# Designing a nanobody against ribosomal protein uL23

The target is large ribosomal subunit protein uL23: MENRDIIKRPVITERSSEQMAQDKYTFDVDTRANKTQIKIAIEDIFNVKVDKVNVMNYKAKKKRVGRYNGYTNKRRKAIVTLKEGSIDFFN

The starting nanobody, numbered sequentially along its chain: ELQLVESGGGLVQAGGSLTVSCAASGRTLSDFMVGWSRQAPGKERELVAVISDSGYIYYADTVKGRFTISRDNAKNTLYLQMNSLKPEDTAMYYCAALSGYDSFFNYWGQGTQVTVSG

Modelled complex:
Amino acid sequence: MENRDIIKRPVITERSSEQMAQDKYTFDVDTRANKTQIKIAIEDIFNVKVDKVNVMNYKAKKKRVGRYNGYTNKRRKAIVTLKEGSIDFFN
Amino acid sequence: ELQLVESGGGLVQAGGSLTVSCAASGRTLSDFMVGWSRQAPGKERELVAVISDSGYIYYADTVKGRFTISRDNAKNTLYLQMNSLKPEDTAMYYCAALSGYDSFFNYWGQGTQVTVSG
Repeated sequence: MENRDIIKRPVITERSSEQMAQDKYTFDVDTRANKTQIKIAIEDIFNVKVDKVNVMNYKAKKKRVGRYNGYTNKRRKAIVTLKEGSIDFFN
Repeated sequence: ELQLVESGGGLVQAGGSLTVSCAASGRTLSDFMVGWSRQAPGKERELVAVISDSGYIYYADTVKGRFTISRDNAKNTLYLQMNSLKPEDTAMYYCAALSGYDSFFNYWGQGTQVTVSG
């Protein structure tokens, strides 16, 4: 699995933007990725040093789409805390 | 295939205003997270402003309150309105777009030079 397949996209919200002042950056990541893979991918893509990675899993949720029942996709997010450098999301 | 072309750069006096534009073709800008980065001579590229997927707008602290990012979907064009310009705003300004969830892939324009004198 390529590093660019592990890191899907940045999550930019009011909260995640506030956390950037604390060197914390939030990403949607592959649901199969572990903390080590995420750390290596971020360091490679952005040329930074990562201190720690916290991951959060979001289960598929039952939801109604019109008159049909369905499920949201599983999601995995990572909050990456940097030791060195900063991230330009467009790298 | 998305293509991005910046325009509107130039020379402006300190305290002045300038708008740079980014015309997109091939794909619809609304399908991407879009924004502006800049690079001054001898410095690393820095993030300036982003319109997120949800429409939340991020500004770097160095430009907050002075710069306004906007998008015109009908013209498929991204804008950066720059007010109260300072000499330290002198840089090549790049339009950028980040693809969806397929993989981490980004698009860049060629850049447009903004030079602030005085």

All structures and outcomes here are computed predictions, untested by experiment.

## The binder's loops around target Phe90 and Arg9

Is A96V with A97V beneficial, detrimental or neutral? Strongly detrimental, by prediction, so the starting design remains the current lead. In the binder's CDR3, Ala96 rests against target Phe90 and Ala97 grazes it. The candidate cannot be placed reliably on the target, perhaps because there is too little room for two branched valines.

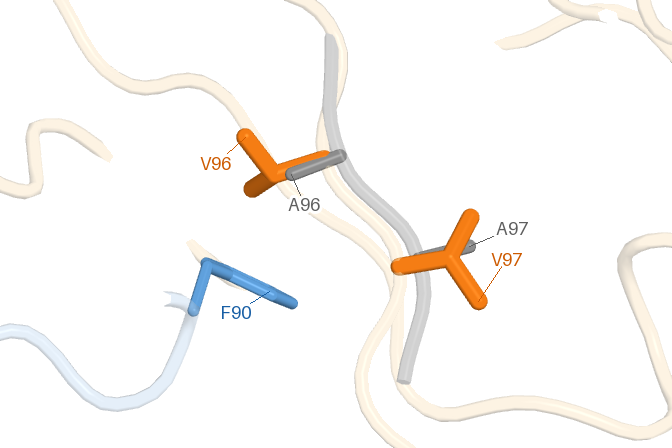
A96V and A97V overlaid on the earlier pose near target Phe90, with old side chains gray, new ones orange and target residues blue. The close-ups each come from a single predicted structure, whose polar contacts are dashed; the text counts only contacts that most of the models share.

What happens when the binder carries G100S and Y101R? Predicted binding stays about level, and the lead is unchanged. Binder Tyr101 lies against target Lys8, Arg9 and Asp28, whereas arginine finds no lasting partner. Binder position 100 only brushes the target either way. The tyrosine's contacts therefore look dispensable.

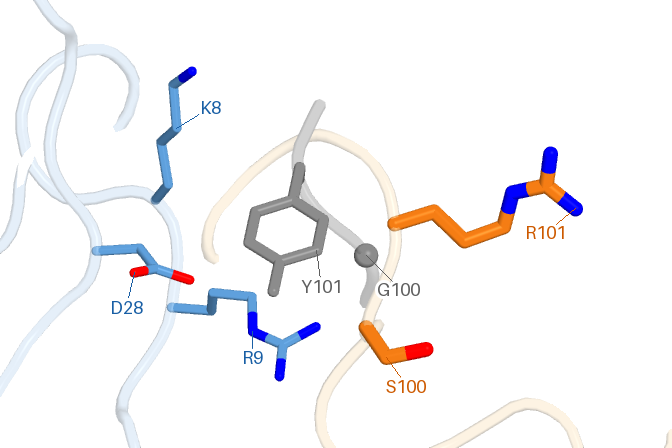
G100S and Y101R beside target Lys8, Arg9 and Asp28.

Would D53K with N106Y bind more weakly than the current lead, or more strongly? Much more weakly, the prediction says. Binder Asp53 in CDR2 forms a salt bridge with target Arg9, while Asn106 in CDR3 touches target Phe90 and hydrogen-bonds to its backbone. No dependable pose emerges afterward. Lysine may repel the arginine, or tyrosine may crowd the phenylalanine.

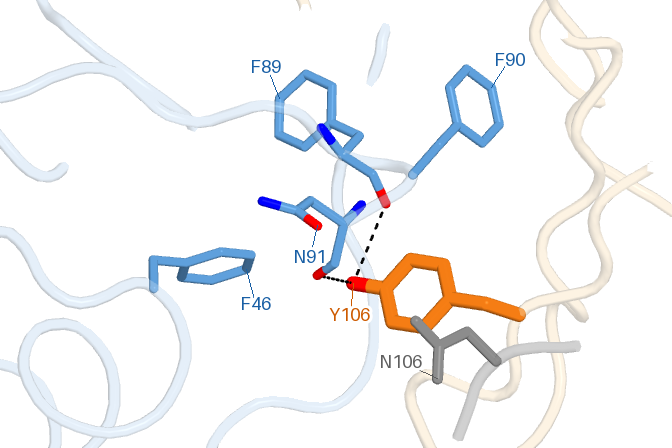
N106Y near target Phe46, Phe89, Phe90 and Asn91.

Do M33I and Y101D make the binder stickier? Yes, it is predicted to be stickier, and both substitutions carry forward. In CDR1, Ile33 keeps methionine's contacts with target Pro10 and Phe90 but loses Ile12. Binder Asp101 gives up the tyrosine's packing and merely skims target Lys8, while binder Leu98 gains target Phe89. A negative charge may suit this basic patch, though neither substitution can be credited alone.

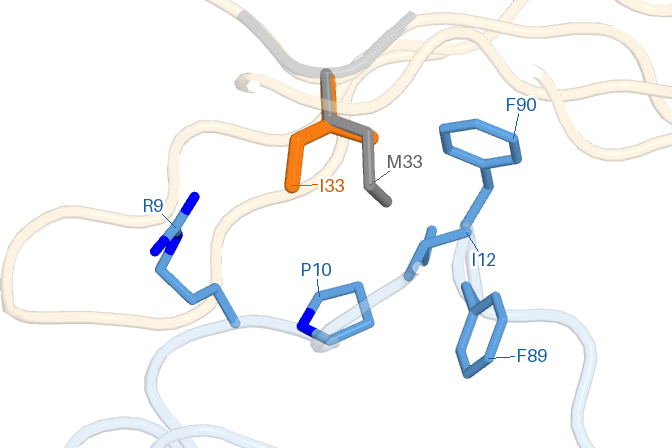
M33I among target Arg9, Pro10, Ile12, Phe89 and Phe90.

## CDR2 and CDR3 along the target's N-terminal stretch

Which label fits Y56R with Y58F: beneficial, detrimental or neutral? Detrimental, by a wide computed margin. In CDR2, Tyr56 covers target Ile12, Thr13 and Glu14, and binder Tyr58 meets target Ser17 and Met20. The candidate has no trustworthy pose, possibly because a flexible, charged arginine replaces a flat ring poorly.

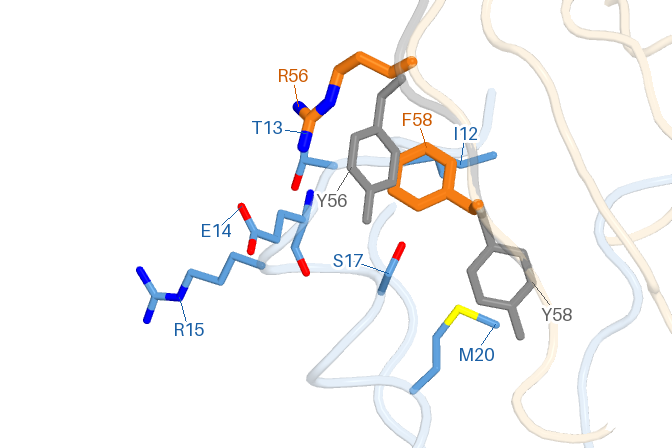
Y56R and Y58F overlaid on the earlier pose beside target Ile12, Thr13, Glu14, Ser17 and Met20.

How does binding respond to Y58F with G100P? It is expected to improve, and this candidate becomes the current lead. Binder Phe58 still meets target Ser17 and Met20 without its hydroxyl, and binder Pro100 just reaches target Arg9. Binder Ser103 gains target Asp5 as binder Leu98 releases target Phe89. Proline may help by stiffening CDR3. The result also suggests that Y56R caused the previous setback.

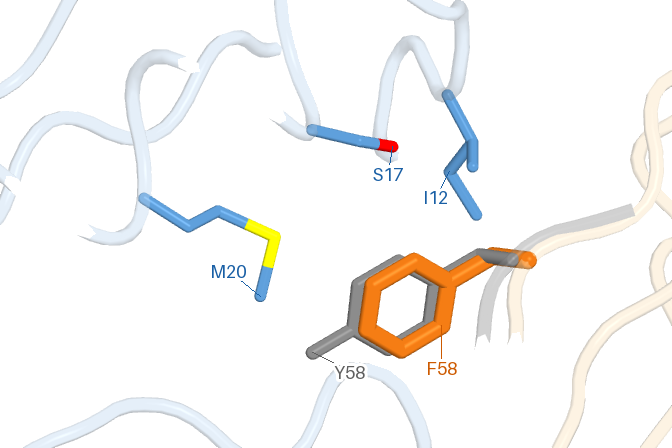
Y58F beside target Ile12, Ser17 and Met20.

Would F58L, D102E and S103Y together weaken or strengthen binding? Strengthen it, as modelled, and all three are kept. Binder Ser103 touches target Asp5, but tyrosine spreads across target Arg4, Ile7, Ile45 and Phe46, hydrogen-bonding to Arg4 and the Ile7 backbone. Binder Leu58 retains only target Ser17, and binder position 102 trades target Lys8 for a light touch on Arg4.

The pose shifts too. Binder Leu98 and Asp101 gain backbone hydrogen bonds to target Arg9 and Arg4, respectively, while binder Ile33 leaves target Pro10 and Phe90 and framework Ser37 loses its bond to target Asp88. Tyrosine's combination of ring and hydroxyl plausibly drives the gain, but its effect is not isolated.

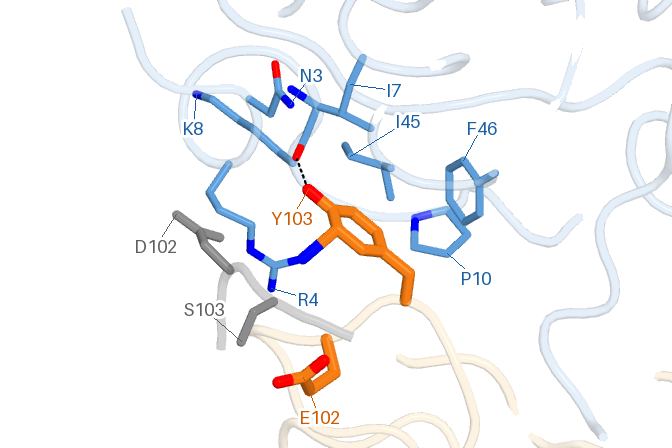
S103Y and D102E near target Arg4, Ile7, Lys8, Ile45 and Phe46, with the old binder overlaid on the new pose.

## The surface around target Arg4, Arg9 and Phe46

Is the binder stickier with L98H, S99R and F105L? No, its predicted grip is far weaker, so the lead stands. Binder Phe105 pairs backbones with target Phe89 and leans on Phe90, and leucine holds neither. Binder Arg99 loses serine's faint contact with target Arg9. Binder His98 bonds to the target's Lys8 backbone and touches Arg9, Pro10 and Phe90, but the pose moves and binder Asp31, Ile33 and Asp53 lose contacts with target Arg9. These losses apparently outweigh the gains.

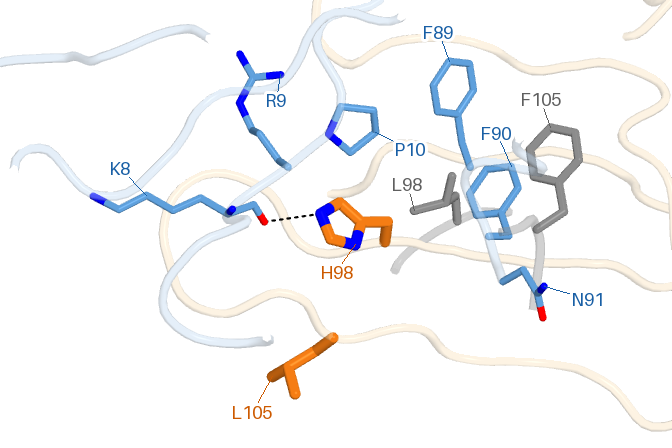
L98H and F105L near target Lys8, Arg9, Pro10, Phe89 and Phe90.

Should D101T with E102D be called beneficial, detrimental or neutral? Markedly detrimental in the prediction, and the pair is dropped. Binder position 101 keeps its backbone hydrogen bond to target Arg4, position 102 of the binder stays peripheral, and binder Ile33 gains target Ile12. The contacts do not explain the decline, although losing a negative charge near an arginine could matter.

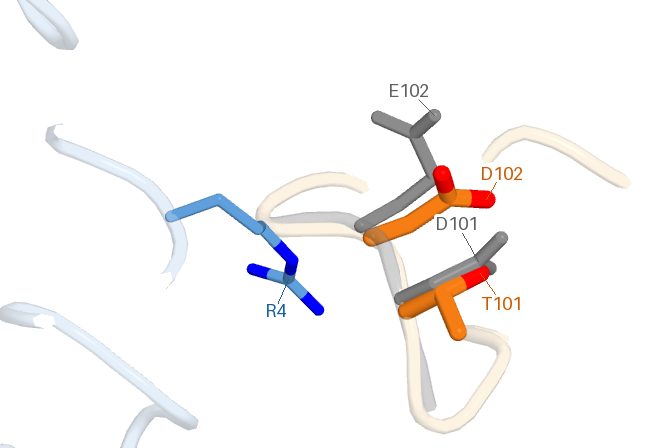
D101T and E102D beside target Arg4.

What do S99G and Y103L do to binding? It is predicted to deteriorate, so neither is kept. Binder Gly99 turns a faint contact with target Arg9 into a backbone hydrogen bond. Binder Leu103 sits against target Ile7, Lys8, Arg9, Phe27 and Ile45 but lacks tyrosine's hydrogen bonds. Binder Asp101 also loses its bond to target Arg4, and binder Phe104 leaves target Asp88 and Phe89. Nonpolar packing alone seems an incomplete replacement for the tyrosine.

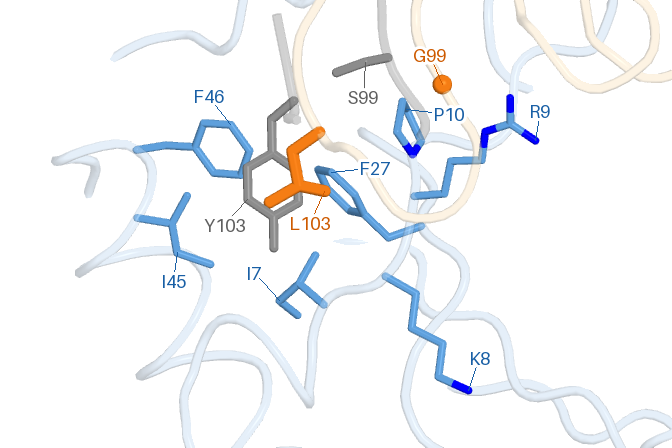
Y103L and S99G among target Ile7, Lys8, Arg9, Phe27, Ile45 and Phe46.

Would a candidate with Y56L and F104L be weaker or stronger than the current lead? Far weaker, as computed, and it is set aside. Binder Leu56 keeps target Thr13 but loses Ile12 and Glu14, while binder Leu104 keeps target Phe46 and Phe89 but loses Asp88. New contacts, including a salt bridge from binder Lys64 to target Glu14, seem unable to replace the coverage of two rings.

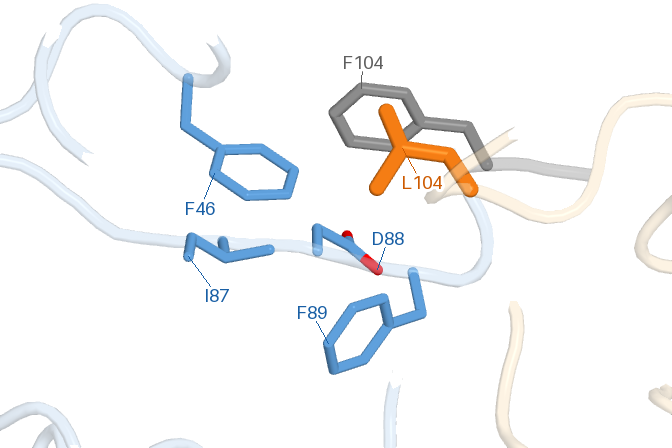
F104L beside target Phe46, Ile87, Asp88 and Phe89.

Does combining S99G, P100E and Y103L make a stickier binder? No, it is modelled as much less sticky, and the lead holds. Binder Leu103 again packs without tyrosine's hydrogen bonds. Binder Pro100 presses on target Arg9 in the lead, whereas binder Glu100 and Gly99 hardly reach it, and binder Asp31 loses its bond there. The drop exceeds that from S99G and Y103L alone, suggesting an added cost from P100E.

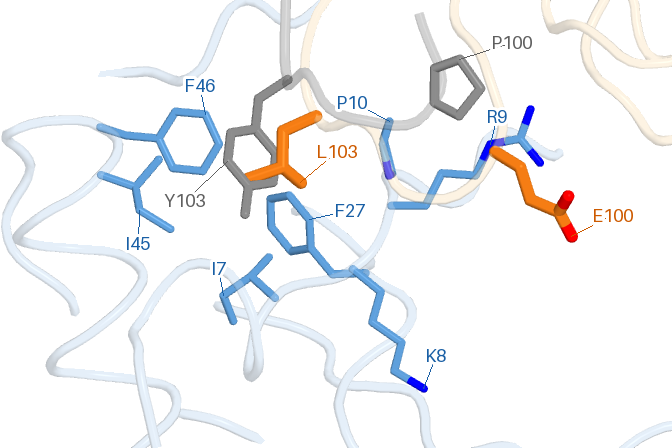
Y103L and P100E near target Ile7, Arg9, Phe27 and Ile45.

Are S52M, D101F and Y103P together beneficial, detrimental or neutral? Severely detrimental, by prediction, and none is retained. In the lead, binder Ser52 touches target Ile12, and binder Asp101 and Tyr103 both hydrogen-bond to target Arg4. The candidate's placement is too uncertain to assign contacts. Proline removes the tyrosine's ring and may distort the loop, but either enlarged side chain could also interfere.

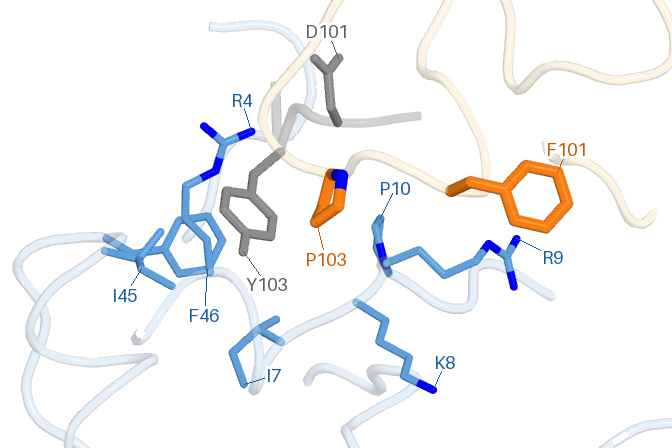
Y103P and D101F near target Arg4, Ile7, Ile45 and Phe46.

What becomes of binding with S99D and P100E? Computed binding declines, leaving the lead in place. Both new acids only graze target Arg9, with no salt bridge. The proline's packing disappears, as does binder Asp31's backbone hydrogen bond to that arginine. Fit appears to matter more here than extra opposite charge.

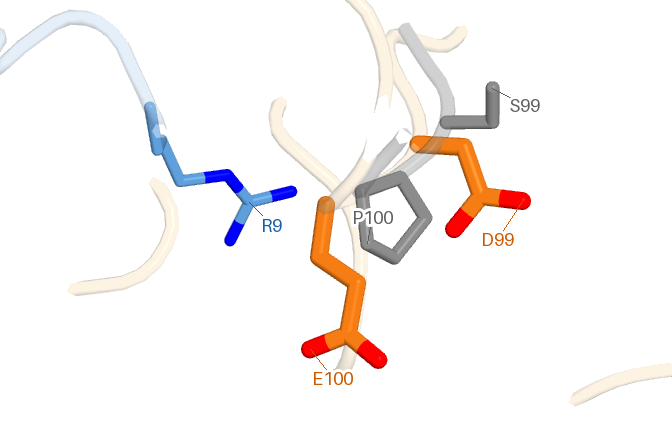
S99D and P100E beside target Arg9.

## CDR1 and CDR2 from target Arg9 to Ser17

Would F32I with I33R loosen or tighten binding? Loosen it greatly, according to the prediction, so both are discarded. Binder Phe32 lightly touches target Arg9, and binder Ile33 lies against it. No convincing pose is found for the candidate. Two neighboring arginines may repel, and losing the phenylalanine could unsettle CDR1.

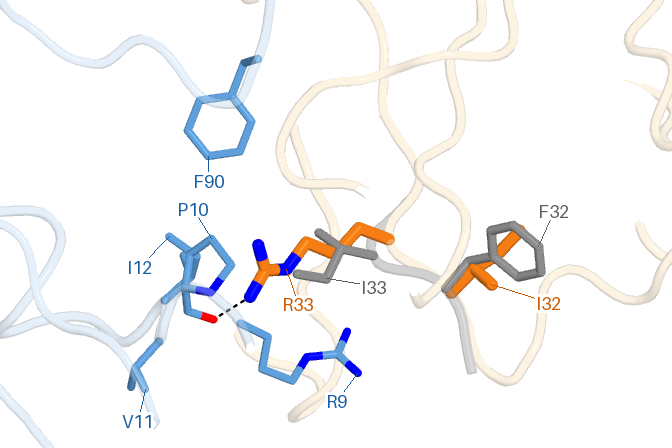
F32I and I33R near target Arg9, Pro10, Ile12 and Phe90.

Do D31Q and S52W add stickiness? No, the candidate is expected to be far less sticky, and the lead stays. Binder Trp52 extends serine's contact with target Ile12 to Phe89 and Phe90. However, binder Gln31 loses the backbone hydrogen bond to target Arg9, and binder Ile33 and Asp53 stop packing there. The bulky ring may gain surface at the expense of that arginine's surroundings.

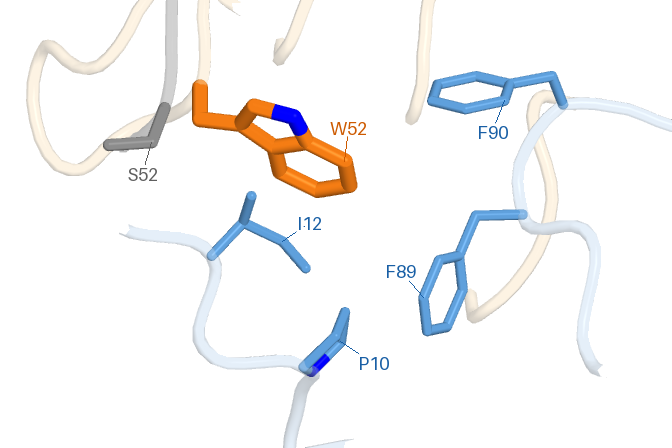
S52W among target Pro10, Ile12, Phe89 and Phe90.

Is Y56H with L58W best described as beneficial, detrimental or neutral? Detrimental, with a large predicted loss, so neither is adopted. Binder His56 keeps none of tyrosine's contacts with target Ile12, Thr13 and Glu14. Binder Trp58 adds target Thr13 and Glu14 to Ser17, apparently without compensating. Every candidate replacing binder Tyr56 fares badly, though each includes a second substitution.

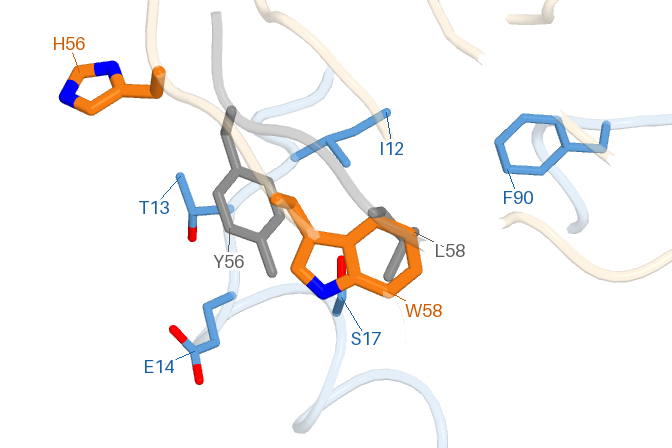
Y56H and L58W near target Ile12, Thr13, Glu14 and Ser17.

## The whole interface

The best design carries M33I, Y58L, G100P, Y101D, D102E and S103Y. It is predicted to bind far better than the starting nanobody, with a confidently modelled interface.

Its sequence is: ELQLVESGGGLVQAGGSLTVSCAASGRTLSDFIVGWSRQAPGKERELVAVISDSGYILYADTVKGRFTISRDNAKNTLYLQMNSLKPEDTAMYYCAALSPDEYFFNYWGQGTQVTVSG

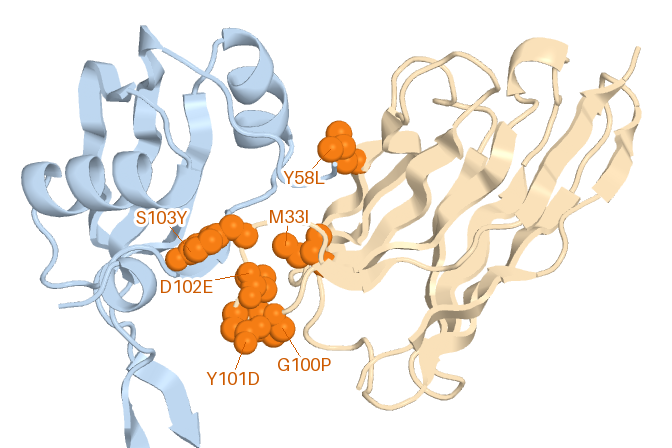
The final complex, with the target pale blue, the binder pale orange and side chains that differ from the start as orange spheres.

The predictions favor an aromatic stretch in CDR3. Binder Tyr103 supplies both packing and hydrogen bonds at the target patch of Arg4, Ile7, Ile45 and Phe46. Binder Phe104 covers target Phe46, Asp88 and Phe89, while binder Phe105 pairs backbones with target Phe89 and joins the binder's nonpolar Leu47 and Val50 around target Phe90.

Around target Arg9, they favor a salt bridge from binder Asp53, nonpolar packing from binder Ile33 and Pro100, and backbone hydrogen bonds from binder Asp31 and Leu98. An acidic binder residue at 101 seems to suit target Arg4. Along target Ile12 to Ser17, the preferred binder has a small residue at 52, tyrosine at 56 and leucine at 58.

Because the substitutions come in groups, these individual preferences are inferences. On that evidence, the predictions favor avoiding positive charges at binder positions 33 and 53, extra bulk at 52, acids at 99 and 100, and loss of the rings at 56 and 103 to 105, even when the replacement makes new contacts.